# Fitting a nanobody to a PIN domain

The starting design is a nanobody that rests its three CDR loops on helices and neighbouring loops of a PIN domain-containing protein from Streptomycetaceae.

Target: MKVVVYDTGMLMALVSQDRRAHTLHKGFVAAGGHQPIVPGPALSQAWRTSPKTAYAWKRLLADVVVYPGARTRVITDQVPRCLSCAGGMTIESWKTIGDMIGTAALPPKKRPDPVDVLAVFVAAAHGGGSVLTSDADDIEAYAATLSGVDVAAVRI

Starting nanobody: QVQLVESGGGLVQPGGSLRLSCVDSRSLDGTLRMNWYRQAPGKERELVAALLYNGNTEYADSVKGRFTISRDNAKNTVYLQMRDLKPEDTAVYYCNLARAIGAGSNPWGQGTQVTVSS

In CDR1, Leu32 lies against target Phe121, and Arg33 reaches target Ala125. CDR2 brings Tyr53 to the same patch, while CDR3 follows the target backbone from Thr145 to Gly148. Numbering is sequential along each chain, not by an antibody scheme. All structures are models, and binding effects are predicted from them rather than measured. Each mutant is made from and compared with the incumbent, the best design so far.

## CDR1 and the approach to the target's Ser147 loop

Q: Ala98 sits against target Val149, and Ser105 grazes target Ser147. What does Ala98Leu/Ser105Thr do?

A: It is predicted to be severely damaging. No reliable bound arrangement emerges, so crowding by the larger leucine is only a guess.

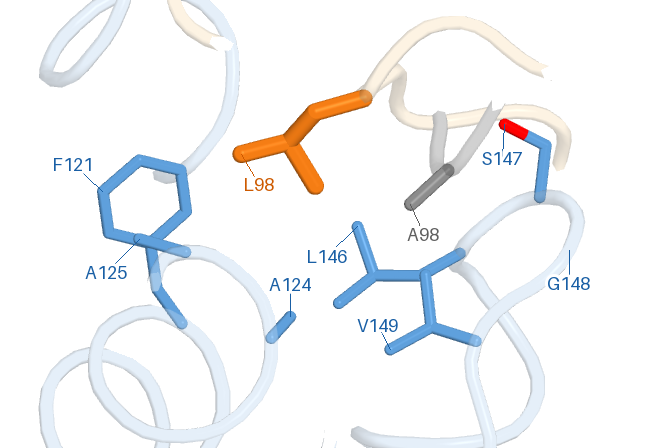
Ala98Leu near target Val149 and Leu146, with the old side chain gray, the new one orange and target residues blue. These views use one predicted model apiece and draw its polar contacts as dashes; the text counts only contacts that most of the models share.

Q: Ile101 touches target Thr145 and Leu146, and its backbone hydrogen-bonds to that of Thr145. How does Ala98His/Ile101Gly fare?

A: Predicted affinity decreases, and the pose is again uncertain. Histidine may be too bulky beside target Val149, or glycine may sacrifice useful packing.

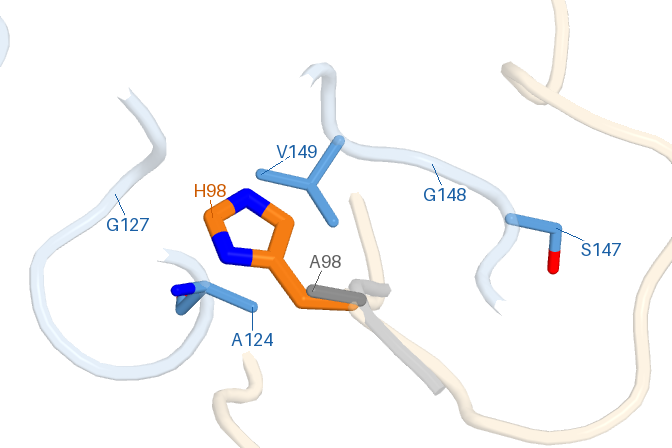
Ala98His beside target Gly148 and Val149.

Q: Arg33 hydrogen-bonds to the target's Ala125 backbone and lies along His126 and Gly127, while binder Leu97 skims target Ser147 and Gly148. What about Arg33Leu/Leu97Lys?

A: The pair is predicted to weaken binding greatly, leaving no dependable contacts to inspect. Leucine cannot supply arginine's hydrogen bond, though the added lysine could also be responsible.

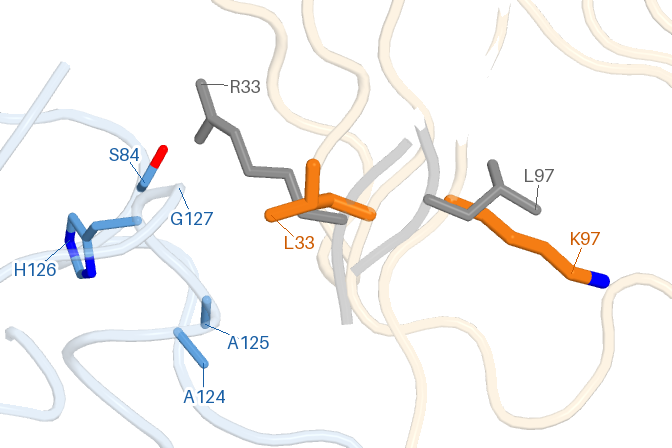
Arg33Leu/Leu97Lys with target Ala125, His126 and Gly127.

Q: Leu32 contacts target Thr96, Phe121 and Leu146, and Arg99 pairs backbones with target Ser147. What follows from Leu32Ile/Arg99Tyr?

A: Predicted affinity increases greatly, and this mutant becomes the incumbent. Ile32 settles against target Phe121, Ala124 and Ala125, while Tyr99 keeps the backbone pairing. Ala100 and Ile101 gain contact with target Met100, and the bond to target Thr145 passes from Ile101 to Ala100. Improved nonpolar fit is plausible, but neither change can be credited alone.

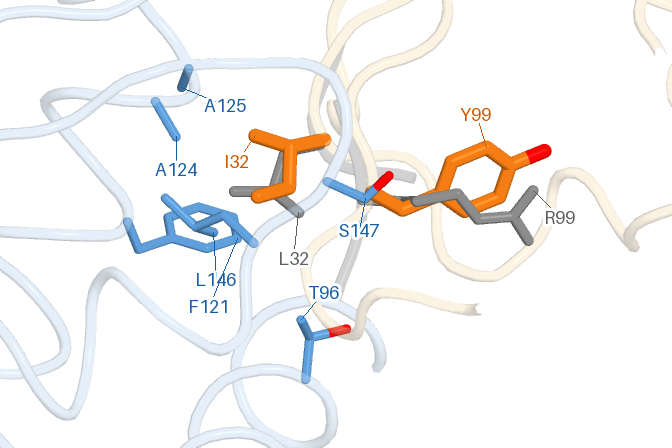
Leu32Ile/Arg99Tyr with target Phe121, Ala124, Ala125 and Ser147.

## The target helices bearing Met100 and Phe121

Q: Asn56 touches target Leu83 and bonds to its backbone. Ile101 now rests on target Asp99, Met100 and Thr103. What does Asn56Pro/Ile101Ala do?

A: It is predicted to diminish binding. Pro56 still touches target Leu83 but cannot donate a hydrogen bond. Ala101 takes back the bond to target Thr145, yet of its former packing partners retains only Asp99. Either loss could matter.

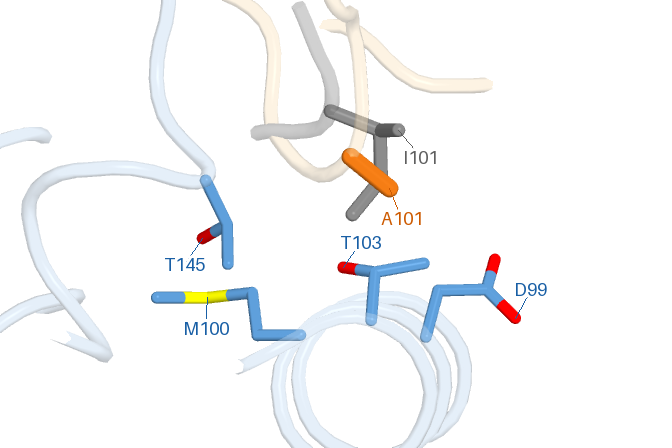
Ile101Ala facing target Asp99, Met100 and Thr103.

Q: With Ile32 on the target's Phe121 patch and Tyr99 paired with target Ser147, how does Ile32Thr/Tyr99Gln compare?

A: Predicted affinity decreases sharply, and the binder cannot be placed with confidence. Threonine is branched like isoleucine but smaller and more polar, which may suit this hydrophobic patch poorly. Losing the tyrosine ring may contribute too.

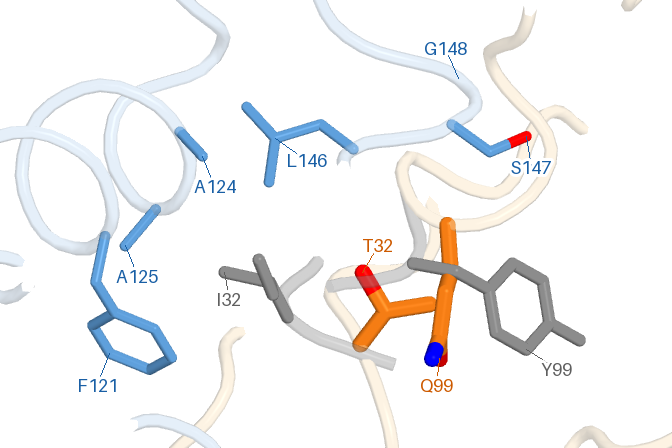
Ile32Thr/Tyr99Gln overlaid on the earlier design's pose, near target Phe121, Ala125 and Ser147.

Q: Arg33 still bonds to target Ala125, and Ile101 lies on the target's Met100 helix. What happens with Arg33Phe/Ile101Asp?

A: This is predicted to be damaging. Phe33 meets target Gly127 and Val149 but lacks the hydrogen bond. Asp101 trades helix packing for bonds to target Thr145 and Ser147, perhaps because its negative charge is unwelcome near target Asp99.

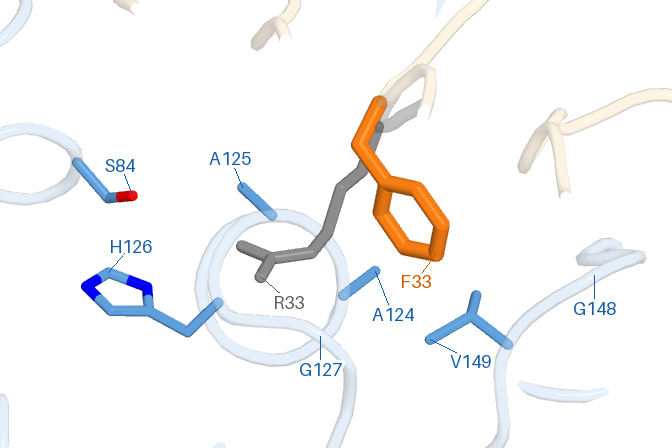
Arg33Phe among target Ala125, Gly127 and Val149.

Q: Leu52 leans on target Ser84. Ala100 touches target Met100 and bonds through its backbone to target Thr145. What does Leu52Ile/Ala100Gly bring?

A: It is predicted to boost binding, and both changes enter the incumbent. Ile52 only brushes target Ser84 and Ala125, and Gly100 gives up the packing but keeps the bond. Further along, Gly104 gains backbone bonds to target Ala144 and Leu146, and Ser105 bonds to target Ser147. Glycine's flexibility may let CDR3 lie closer, though its effect is not isolated.

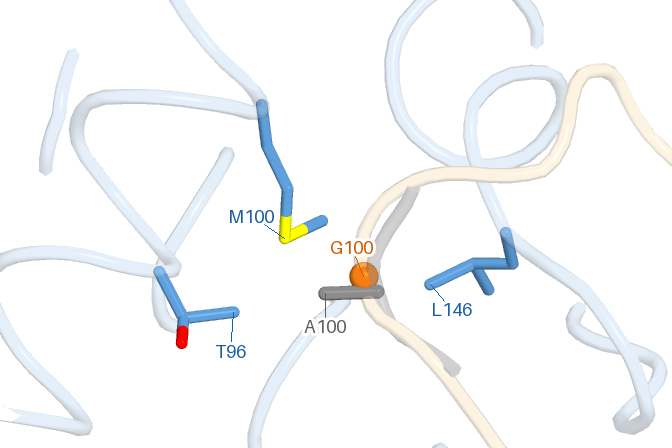
Ala100Gly near target Thr96, Met100 and Leu146.

Q: Gly100 holds target Thr145, and Ile101 contacts target Asp99, Met100 and Thr103. What about Gly100Ser/Ile101Tyr?

A: A steep decrease in affinity is predicted. Ser100 makes only glancing contact, Tyr101 finds no stable partner, and binder Ala103 and Gly104 lose their backbone bonds to the target. The extra bulk may displace the loop.

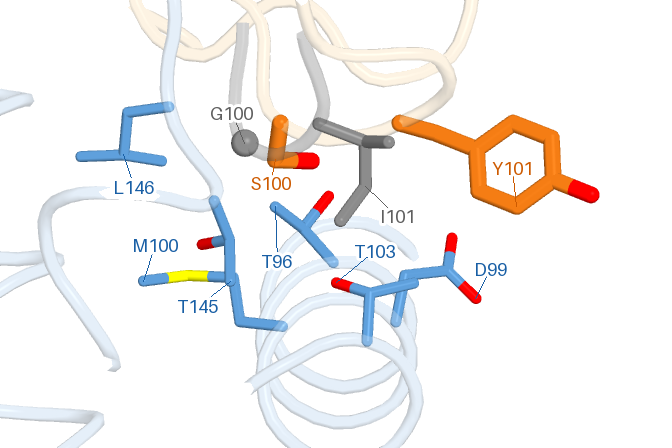
Gly100Ser/Ile101Tyr with target Asp99, Met100, Thr103 and Thr145.

Q: Ile32 fits against target Phe121, Ala124 and Ala125, and Glu58 hydrogen-bonds to target Ser84. How does Ile32Phe/Glu58Gln fare?

A: It is predicted to diminish binding heavily. Phe32 keeps those partners and adds target Leu146, but Gln58 loses the bond and merely grazes target His126. Binder Arg26, Asn96 and Gly100 also lose hydrogen bonds, although Asn54 gains a bond to target Gly88. The larger ring may shift the binder, or the glutamate may be missed.

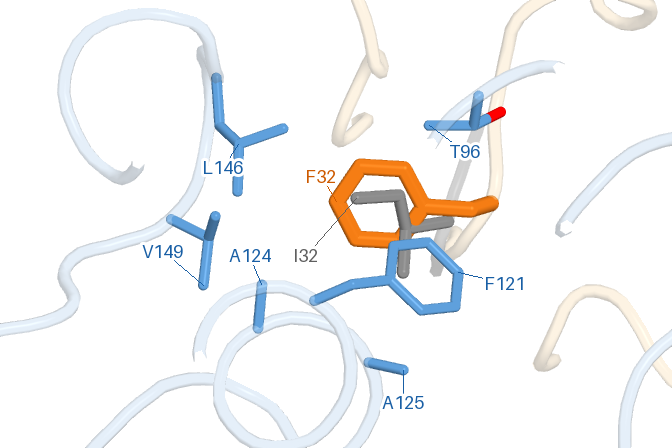
Ile32Phe against target Phe121, Ala124, Ala125 and Leu146.

## The far side of CDR3 and the CDR2 edge

Q: Tyr99 pairs with the target's Ser147 backbone, and Ser105 bonds to target Ser147 and Gly148. What does Tyr99Ser/Ser105Asp do?

A: Predicted affinity decreases. Ser99 preserves the pairing, while Asp105 holds only target Gly148. Gly100 loses its bond, and Ile101 leaves target Met100 and Thr103. Tyrosine may support the loop's shape indirectly, but the new charge is another suspect.

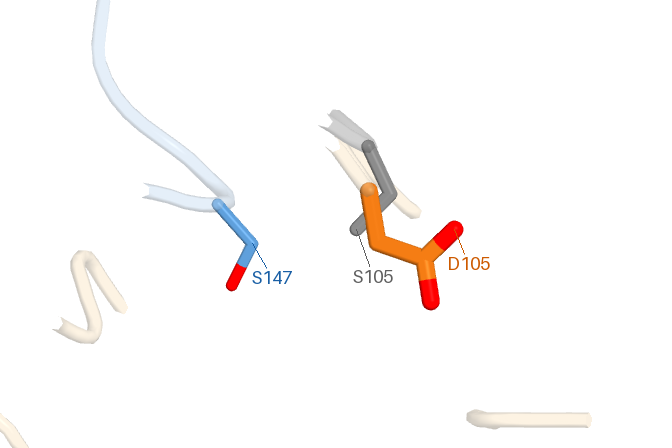
Ser105Asp beside target Ser147.

Q: Ile101 spans target Asp99, Met100 and Thr103, and Ala103 pairs backbones with target Thr145. What comes of Ile101Phe/Ala103Val?

A: The changes are predicted to weaken binding. Phe101 reaches only target Asp99, Val103 has no lasting contact, and binder Gly104 and Ser105 lose hydrogen bonds. Larger side chains seem to fit this stretch less well.

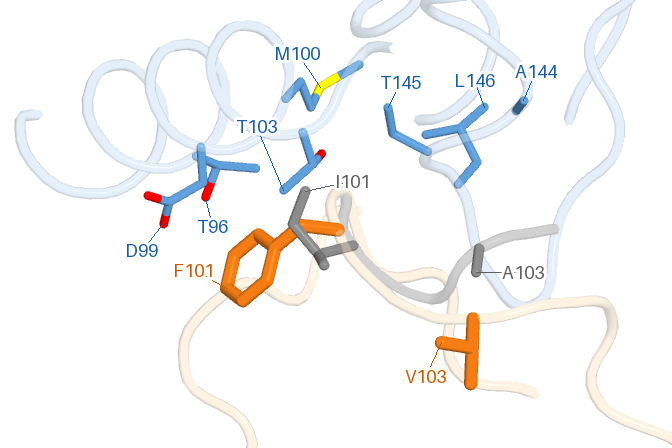
Ile101Phe/Ala103Val near target Asp99, Met100 and Thr145.

Q: Tyr53 bonds to target Tyr67 and Gly88 and nestles among target Met89, Ser93, Phe121 and Ala125. Arg33 bonds to that same Ala125. What about Arg33Ser/Tyr53Arg?

A: This mutant is predicted to be highly damaging, and no trustworthy pose results. Serine is probably too short to stand in for arginine, and a charge at 53 may suit the largely nonpolar pocket badly.

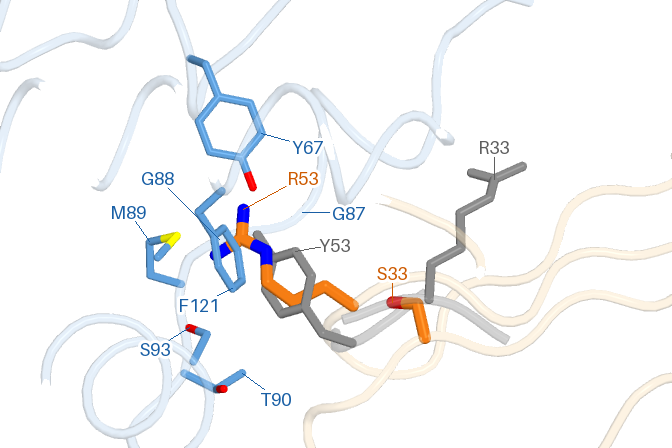
Arg33Ser/Tyr53Arg overlaid on the earlier design's pose, with target Tyr67, Met89, Ser93 and Phe121.

Q: Tyr53 bonds to target Tyr67 and Gly88, and Ser105 to target Ser147 and Gly148. How does Tyr53Phe/Ser105Tyr compare?

A: It is predicted to be advantageous and becomes the incumbent. Phe53 keeps the ring's packing without the hydrogen bonds, and Tyr105 just skims target Ser147. Gly104 loses its backbone bonds, while Pro107 replaces Asn106 against target Gly148. These contacts do not explain the gain, though burying a ring without a hydroxyl may cost less.

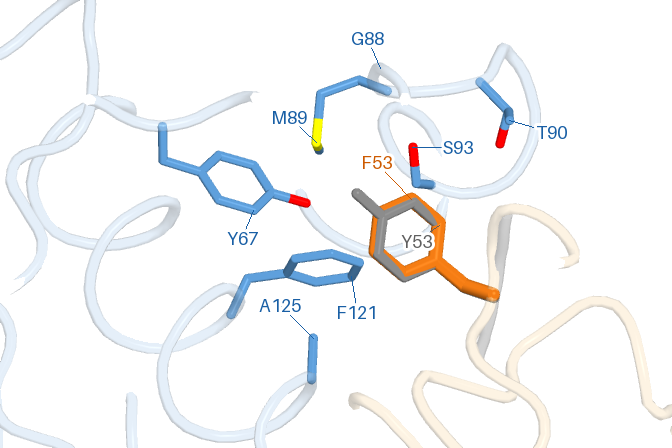
Tyr53Phe among target Tyr67, Met89, Ser93 and Phe121.

Q: Ile52 lightly touches target Ser84 and Ala125, as Tyr105 does target Ser147. What does Ile52Arg/Tyr105Arg do?

A: It is predicted to diminish binding. Arg52 hydrogen-bonds to target Ser84, Ala125 and His126, and the Arg105 backbone bonds to target Ser147. The added contacts leave the result unexplained, but stripping water from charged groups may cost more than the bonds repay.

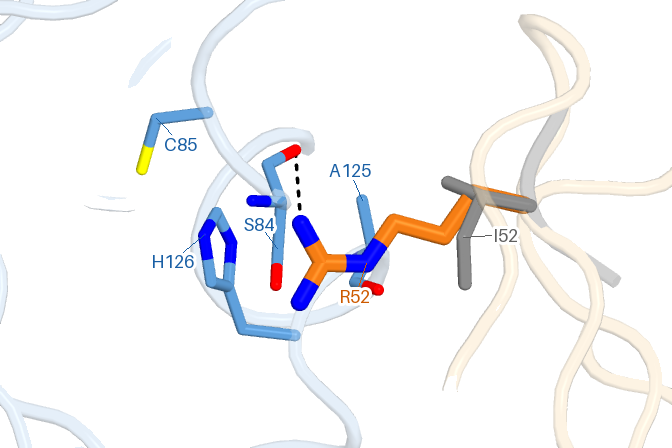
Ile52Arg beside target Ser84, Ala125 and His126.

## The interface as a whole

The best design carries Leu32Ile/Leu52Ile/Tyr53Phe/Arg99Tyr/Ala100Gly/Ser105Tyr. Its interface is modelled with confidence, and its predicted binding is far stronger than the starting design's.

Final nanobody: QVQLVESGGGLVQPGGSLRLSCVDSRSLDGTIRMNWYRQAPGKERELVAALIFNGNTEYADSVKGRFTISRDNAKNTVYLQMRDLKPEDTAVYYCNLAYGIGAGYNPWGQGTQVTVSS

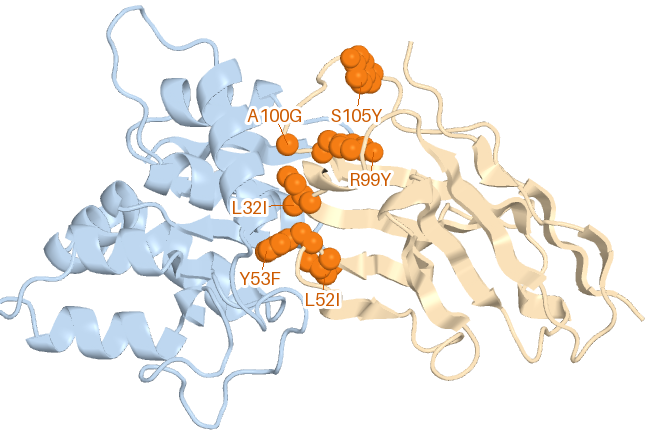
The final complex, with the target pale blue, the binder pale orange and side chains that differ from the start as orange spheres.

Because the changes come in pairs, preferences at single positions are inferences. The predictions favor closely fitted hydrophobic side chains: Ile32 and Phe53 on the target's Phe121 and Ala125 patch, and Ile101 on its Met100 helix. Around these, they favor keeping the polar links from Arg33, Asn56 and Glu58 to target Ala125, Leu83 and Ser84, respectively.

CDR3 grips target Thr145 to Gly148 mostly through backbone hydrogen bonds. Here the predictions favor small residues at binder positions 98, 100 and 103, with tyrosine at 99. They argue against added bulk at those small positions, aromatic or polar replacements at 32 and 101, shortening Ile101, and new charges at 52, 53, 97 or 105, even where a charged side chain adds hydrogen bonds.